Q: The target is a tail assembly chaperone: MKKYKVIAKDNLEAPPHTWTKGLDYEVIEEDNKDYFTISSNEGAVNYFNSVKDITLENFDELEVGNLSRARELQIIKSALELDIVSQKECIEELKSKGKDFHPWVQWLDDSEKIHKKISIEYMNEMAKEKSL

The starting design is an 83-residue minibinder: MTDKEKVKLFLDGIAKELSARSYTSAEAQNNISRLYLVREGAKKILRKKGASEDLVQFAADVVNSNIADLEKKKAALEAAEAN

Predicted starting complex, target first:
């Protein structure tokens, strides 16, 4: 089942249903059905998949912000960098107090390995976007 | 084939499919509604491809003729359902 929003390009009349230009409406697609559902001002309307493309030409797909993969990795990378700084500060505090810090060293090592992987993937995805 | 012949063949094919799926008057009404959005969608597709307004209006007329035919089928289904 796939759900997404669309915006009506025009005021549309398909009695008894109407759509208002600029308002958003929900589309529901199900894999095992030969129809899709679109909402109108009056309710839900089923349309056959065979007319889906021509019907949906009356609408723009609302871009729900699917982050680019590069942007996802940028956010993850930045969050991990802040956490690694915090982990290092925690280890230094434990050392200064003569407390056991050994488990945190392994956690930091794992975090730095993950950061390396994420950084490489981020650079690769950034390179793909620039070559478009 | 001319552009009008291509457009008519395509839109008539859609309308025949919808009419064939109309077993009750309620189903016929739903399919009439579908043809309204098909008409408006067809006009938009043709304009995006740079079609003349004459071809755009021809496409609308083809769909309107099919709507009229399906309205007749709906009326016949209503009469049968009343008996």
């Amino acid at each position: 089942m796939k759900k997404y929003k669309v915006i009506a390009k025009d005021n549309l009349e398909a009695p008894p249903h109407t759509w208002t230009k600029g308002l958003d409406y929900e589309v529901i697609e199900e894999d095992n059905k030969d129809y899709f559902t679109i909402s109108s001002n009056e309710g839900a309307v089923n349309y056959f998949n065979s007319v889906k493309d021509i019907t949906l030409e009356n609408f723009d797909e609302l871009e729900v912000g699917n982050l680019s993969r590069a942007r996802e990795l940028q956010i993850i990378k930045s969050a991990l960098e802040l956490d690694i700084v915090s982990q290092k500060e925690c280890i230094e505090e434990l050392k200064s107090k003569g407390k056991d810090f050994h488990p945190w060293v392994q956690w930091l090592d794992d975090s730095e390995k993950i950061h390396k992987k994420i950084s490489i993937e981020y650079m690769n995805e950034m390179a793909k976007e620039k070559s478009l | 084939m001319t552009d009008k012949e291509k457009v008519k063949l395509f839109l008539d094919g859609i309308a025949k499919e919808l009419s064939a799926r109309s077993y009750t008057s309620a189903e016929a009404q739903n399919n009439i509604s579908r043809l309204y959005l098909v008409r408006e969608g067809a006009k938009k597709i043709l304009r995006k491809k740079g079609a003349s307004e004459d071809l755009v209006q021809f496409a609308a007329d083809v769909v309107n003729s099919n709507i009229a035919d399906l309205e007749k089928k709906k009326a016949a289904l209503e009469a049968a359902e009343a008996n």

Where do they meet?

A: Binder helix 2 lies across target L12, A14, P15, W19 and Y47 and the helical stretch from I54 to N58. Helix 1 reaches target D34, F48 and S50. All structures and binding effects here are computed predictions, not measurements.

Q: How is the favourability of binding affected by Y to F at binder position 36, E to V at 40 and A to Y at 42?

A: It is predicted to fall sharply. Originally, binder Y36 rests on target A14 and P15, E40 meets target L12, and A42 grazes target I54. The variant has no reliable pose, and no single substitution can be blamed.

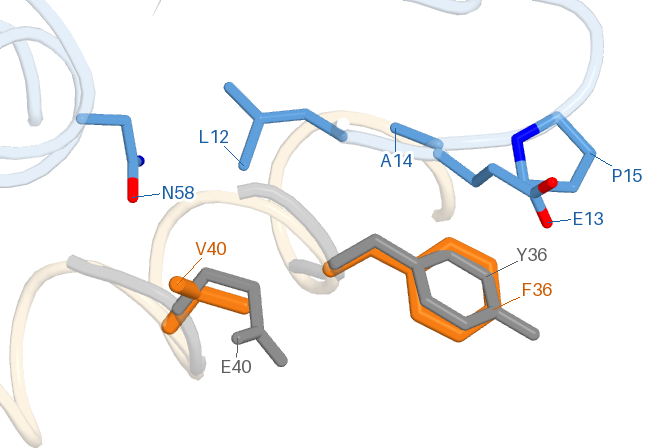
Y to F at position 36 and E to V at 40 near target L12, A14 and P15, with old side chains gray, new ones orange and target residues blue. Throughout, dashed lines are the polar contacts of just the one model drawn; the text follows the consensus of the predictions, so the two can differ.

Q: With just E to K at position 40, would binding get stronger?

A: No, predicted binding weakens greatly. The glutamate lies against target L12, while the lysine variant cannot be placed confidently. Charge reversal may matter, but that contact does not explain it.

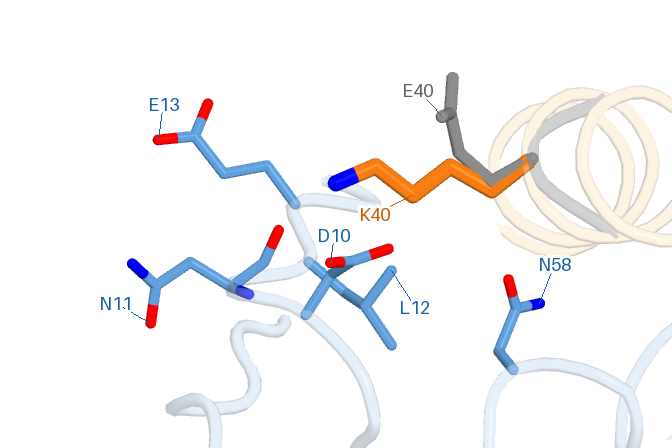
E to K at position 40, overlaid on the earlier pose, near target D10 and L12.

Q: What's L to W at position 37 likely to do?

A: Likely diminish binding severely. The leucine nestles among target L12, A14, W19, Y47 and T55. Tryptophan yields no dependable pose, plausibly because it overfills this pocket.

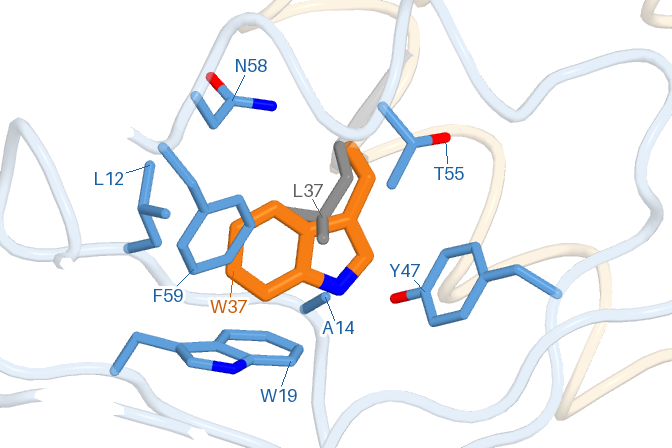
L to W at position 37, overlaid on the earlier pose, among target L12, W19 and Y47.

Q: How does binding respond to S to R at position 33, R to Y at 34 and K to R at 48?

A: Its computed favourability drops steeply. Position 33 loses hydrogen bonds to the backbone of target A14 and P15, and binder E17 and Q29 lose theirs too. Positions 34 and 48 keep their main contacts, so suspicion tentatively falls on 33.

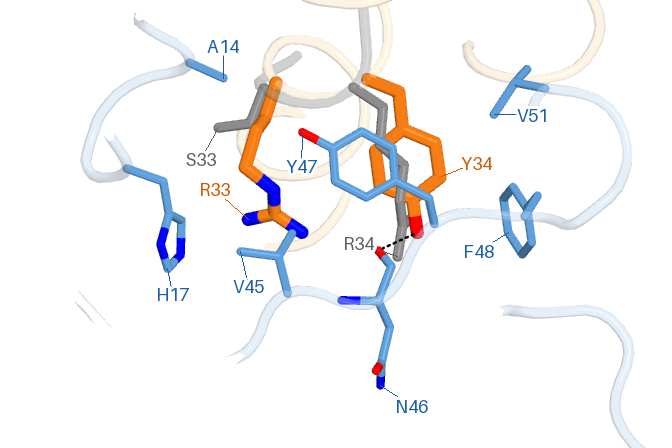
S to R at position 33 and R to Y at 34, near target A14, Y47 and F48.

Q: Would R to A at position 21 strengthen binding?

A: No, predicted binding stays about the same. Alanine still touches target F48 but gives up the salt bridge to target D34, which therefore seems dispensable.

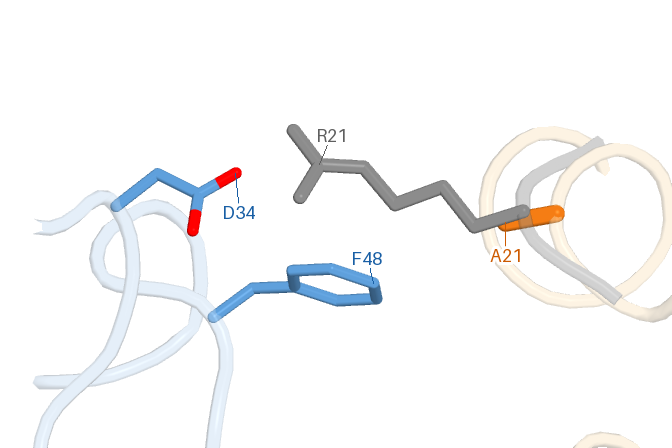
R to A at position 21, beside target D34 and F48.

Q: What should I expect from L to Q at position 37, E to K at 40 and G to Y at 41?

A: Likely much weaker binding. No trustworthy pose emerges. The lysine was already harmful alone; a polar residue in the leucine's pocket and a ring beside target N58 may add to the damage.

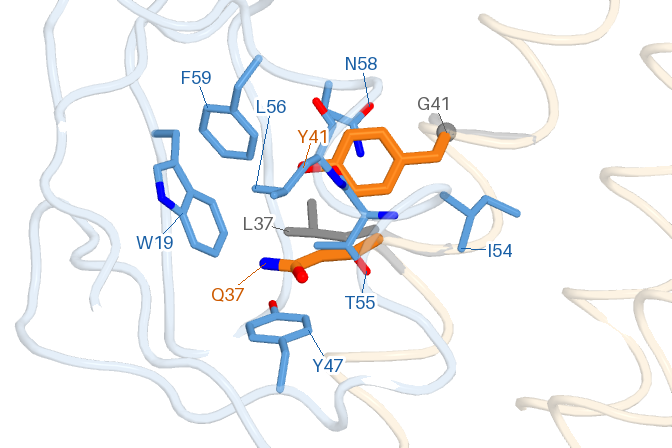
L to Q at position 37 and G to Y at 41, overlaid on the earlier pose, near target W19 and N58.

Q: How is favourability affected by R to E at position 21, Y to I at 36 and I to A at 45?

A: It is essentially unchanged in the prediction. Position 21 lets go of the target, 36 keeps target A14 but loses P15, and 45 keeps target E57 but loses I54. Binder I14 gains target V51, perhaps compensating. The start remains the working design.

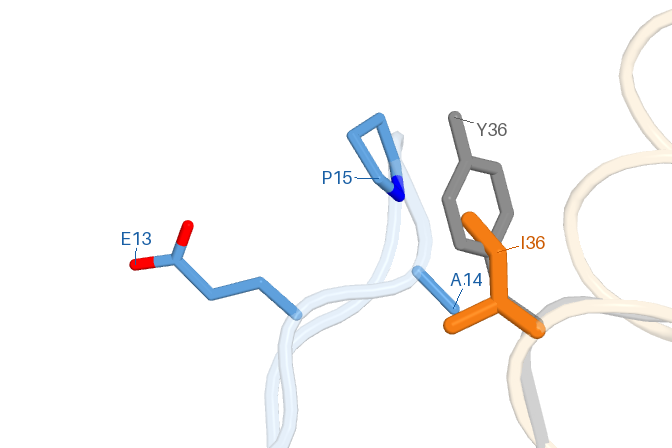
Y to I at position 36, beside target A14 and P15.

Q: If the binder carried only R to Y at position 34, would it bind more strongly?

A: Yes, it is predicted to, and this becomes the working design. Both side chains lie against target Y47 and F48, but tyrosine also reaches V51 and T55, trading a hydrogen bond to the target backbone at N46 for bonds at F48 and K52. The ring probably fills this space better. The earlier loss involving it thus seems due to its companions or the combination.

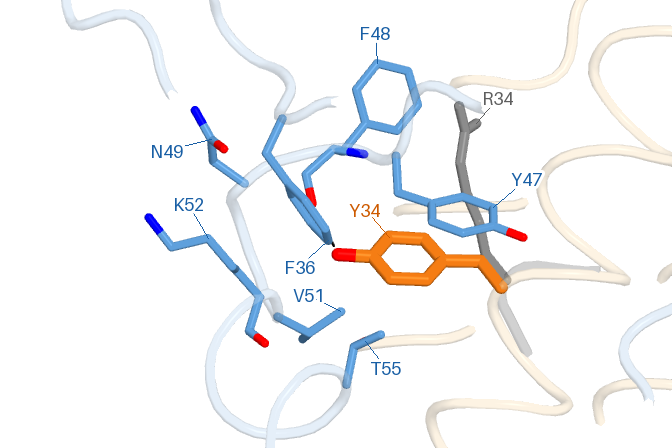
R to Y at position 34, among target Y47, F48, V51 and T55.

Q: What's Y to W at position 36 likely to do?

A: Likely very little, so it is not kept. Tryptophan retains target A14 and P15 and adds E13, without apparent benefit.

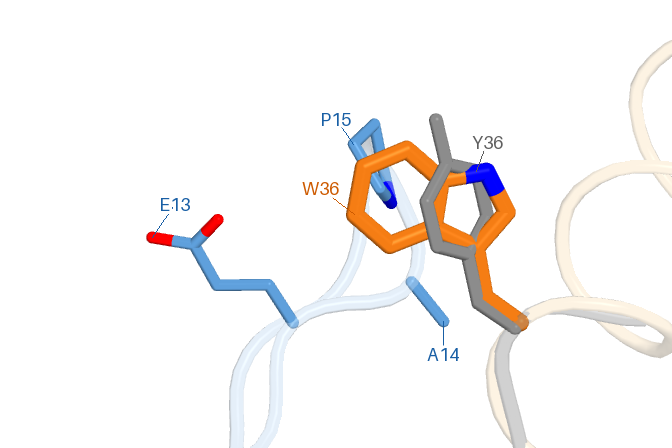
Y to W at position 36, beside target E13, A14 and P15.

Q: How does favourability change with N to S at position 30, S to W at 33 and Y to T at 34?

A: It is predicted to go down. Position 30 keeps its bond to target N46, and tryptophan reaches target P16, H17 and V45 while losing Y47. Threonine retains only target Y47 from the tyrosine's contacts. Either loss could contribute.

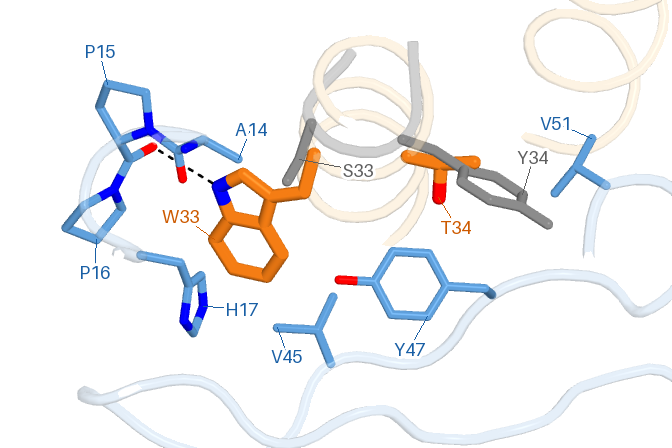
S to W at position 33 and Y to T at 34, near target P16, H17 and Y47.

Q: Would I to V at position 14, N to K at 30 and G to H at 41 tighten binding?

A: No, it is expected to weaken greatly. The original residues contact target V51, N46 and N58 respectively, and the variant's placement is uncertain. Glycine may let the helix approach closely where histidine cannot, though this step does not isolate that.

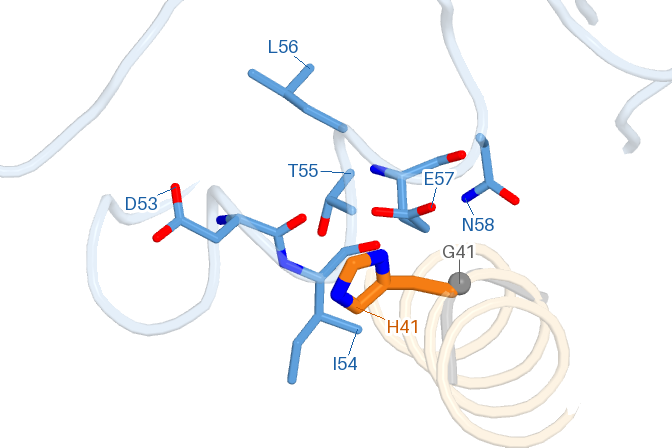
G to H at position 41, overlaid on the earlier pose, near target I54 and N58.

Q: What is the likely effect of F to A at position 10, Y to N at 34 and N to T at 64?

A: Likely enhanced binding, and all three enter the working design. Asparagine stays against target Y47 and hydrogen-bonds to T55, while binder L18 and V38 pick up target F48 and I54 respectively. Position 10 loses target I54, and 64 has no stable contact either way. The new hydrogen bond may help, but the credit belongs to the set.

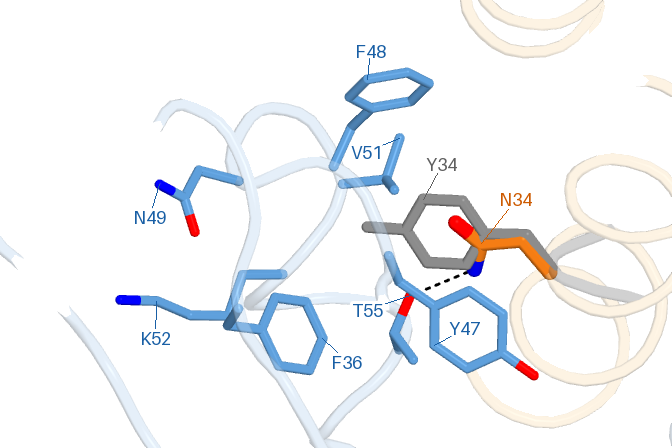
Y to N at position 34, near target Y47 and T55.

Q: How does N to M at position 31 affect favourability?

A: It declines in the prediction. Methionine settles against target F48, which asparagine only brushed, but binder S33 loses target Y47 and binder I14 loses target V51. Those losses may outweigh the gain.

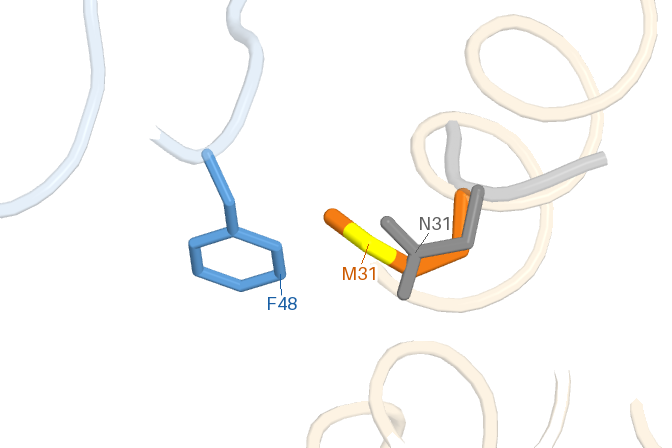
N to M at position 31, beside target F48.

Q: Would I to Y at position 14 make binding stronger?

A: No, modelled binding is about the same. Tyrosine adds target I54 to the existing V51 contact without evident advantage, so isoleucine stays.

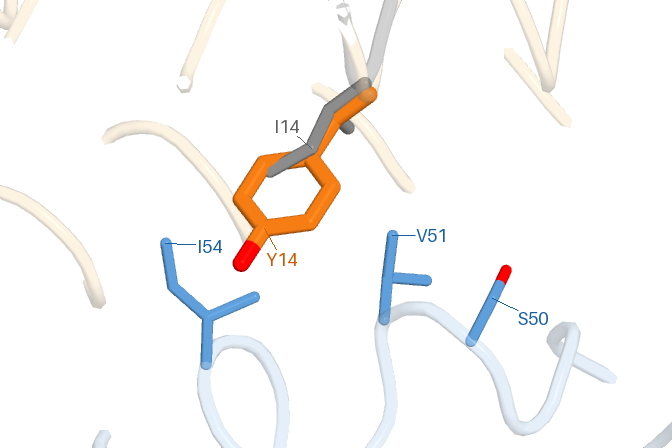
I to Y at position 14, near target V51 and I54.

Q: What's K to R at position 48 likely to do alone?

A: Likely nothing, and lysine stays. Either positive side chain forms a salt bridge with target E57. That further implicates arginine at 33 in the earlier combination.

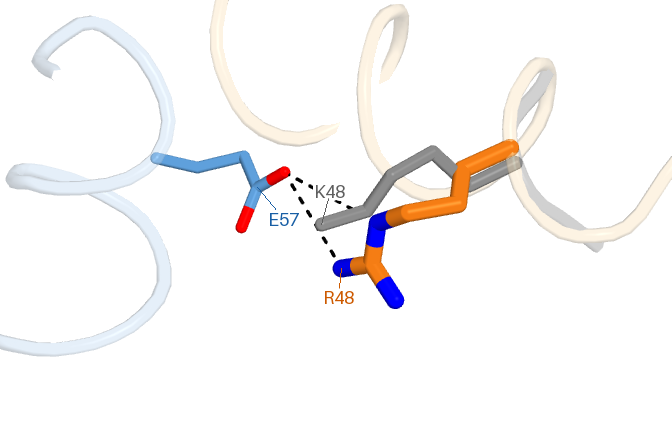
K to R at position 48, beside target E57.

Q: What happens to favourability with S to R at position 33, Y to L at 36 and G to A at 41?

A: It is computed to fall a long way. Arginine loses serine's hydrogen bonds to target A14 and Y47, bonding to the P15 backbone instead. Leucine loses target P15, and alanine meets target I54. Crowding at 33 or 41 is plausible, but the effects cannot be separated.

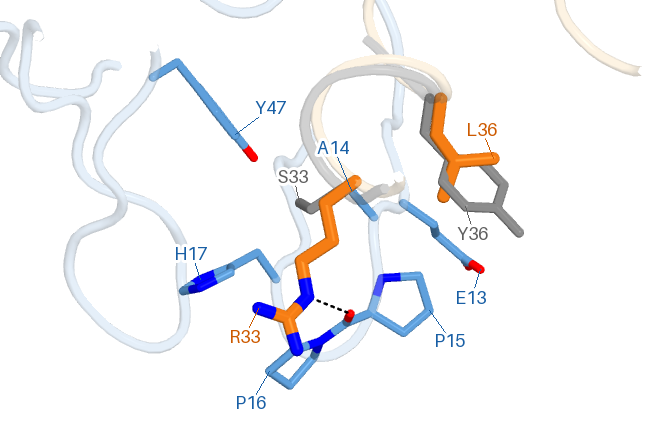
S to R at position 33 and Y to L at 36, near target A14, P15 and Y47.

Q: Would binding strengthen with N to Y at position 31, S to Y at 33 and K to Y at 44?

A: No, it is predicted to be far weaker. Position 31 still only skims target F48, and 33 exchanges its hydrogen bonds for broader packing. Position 44 loses its salt bridge to target D10 and hydrogen bond to N58. Rings seem poor replacements for these polar contacts.

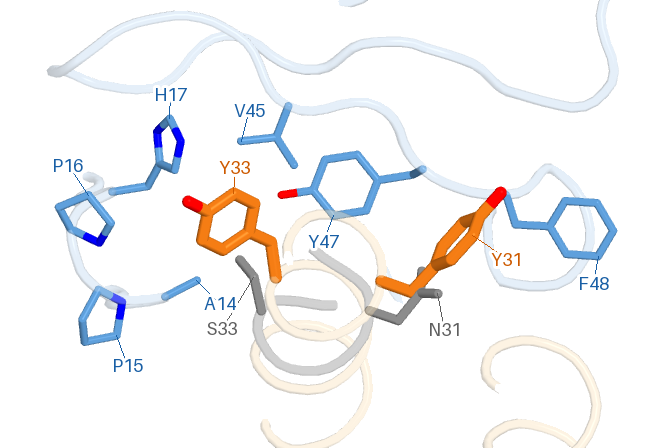
N to Y at position 31 and S to Y at 33, near target A14, H17 and F48.

Q: What are R to M at position 21, L to I at 37 and V to Y at 38 likely to do?

A: Likely reduce binding greatly. Methionine drops the seemingly dispensable salt bridge, isoleucine trades target A14 for F59, and tyrosine adds target V51 to I54. Since 21 tolerated other changes, altered branching at 37 or bulk at 38 is the likelier cause.

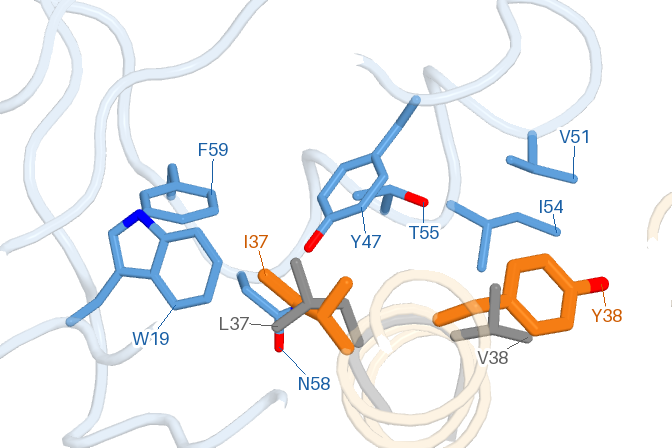
L to I at position 37 and V to Y at 38, near target W19, V51, I54 and F59.

Q: How is favourability affected by L to Y at position 18?

A: It drops sharply in the prediction. Tyrosine keeps target F48 and adds V51, but binder S33 and N34 lose their hydrogen bonds to target Y47 and T55, bonding to target backbone instead. The larger ring may shift how helix 2 sits.

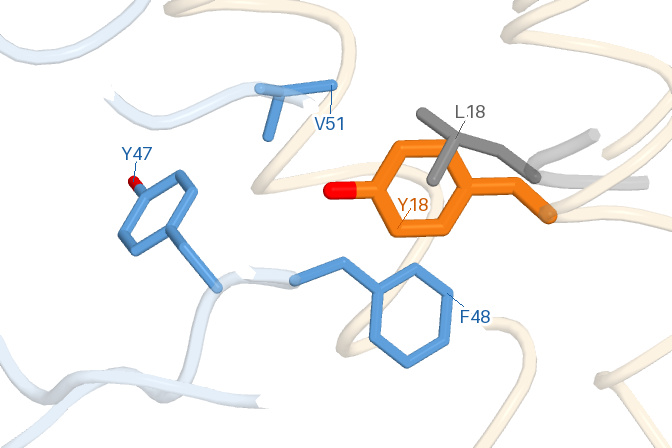
L to Y at position 18, near target Y47, F48 and V51.

Q: Which design comes out best overall?

A: The one with F to A at position 10, R to N at 34 and N to T at 64. It has a confidently modelled interface and is predicted to bind far better than the start: MTDKEKVKLALDGIAKELSARSYTSAEAQNNISNLYLVREGAKKILRKKGASEDLVQFAADVVTSNIADLEKKKAALEAAEAN

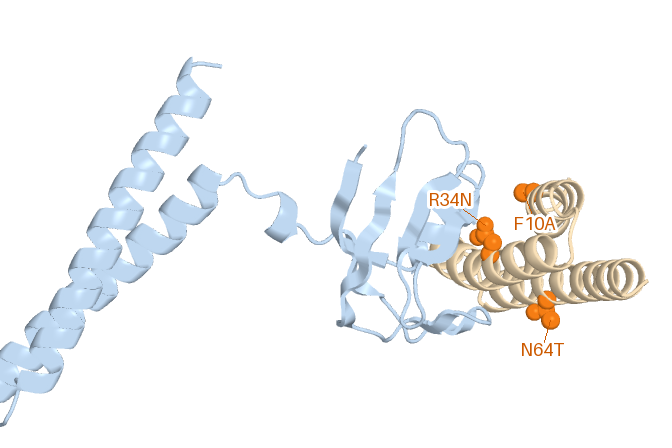
The final complex, with the target pale blue, the binder pale orange and side chains that differ from the start as orange spheres.

Q: So what does this target want from a binder?

A: The predictions favour a closely seated helix 2, with leucine at 37 in the pocket around target W19 and Y47, and glutamate over lysine at 40. At 34, tyrosine improves on arginine, and asparagine bonding to target T55 features in the best combination. Combined substitutions suggest, less firmly, keeping a small hydrogen-bonding serine at 33, valine at 38, glycine at 41 and a positive lysine at 44 facing target D10.

Positions 14, 21, 36, 45 and 48 appear more tolerant. The changes to avoid are tryptophan at 37, tyrosine at 18, methionine at 31 and probably anything bulky at 33 or 41. Extra contact alone does not improve predicted binding, especially when it displaces the hydrogen bonds around target Y47 and T55.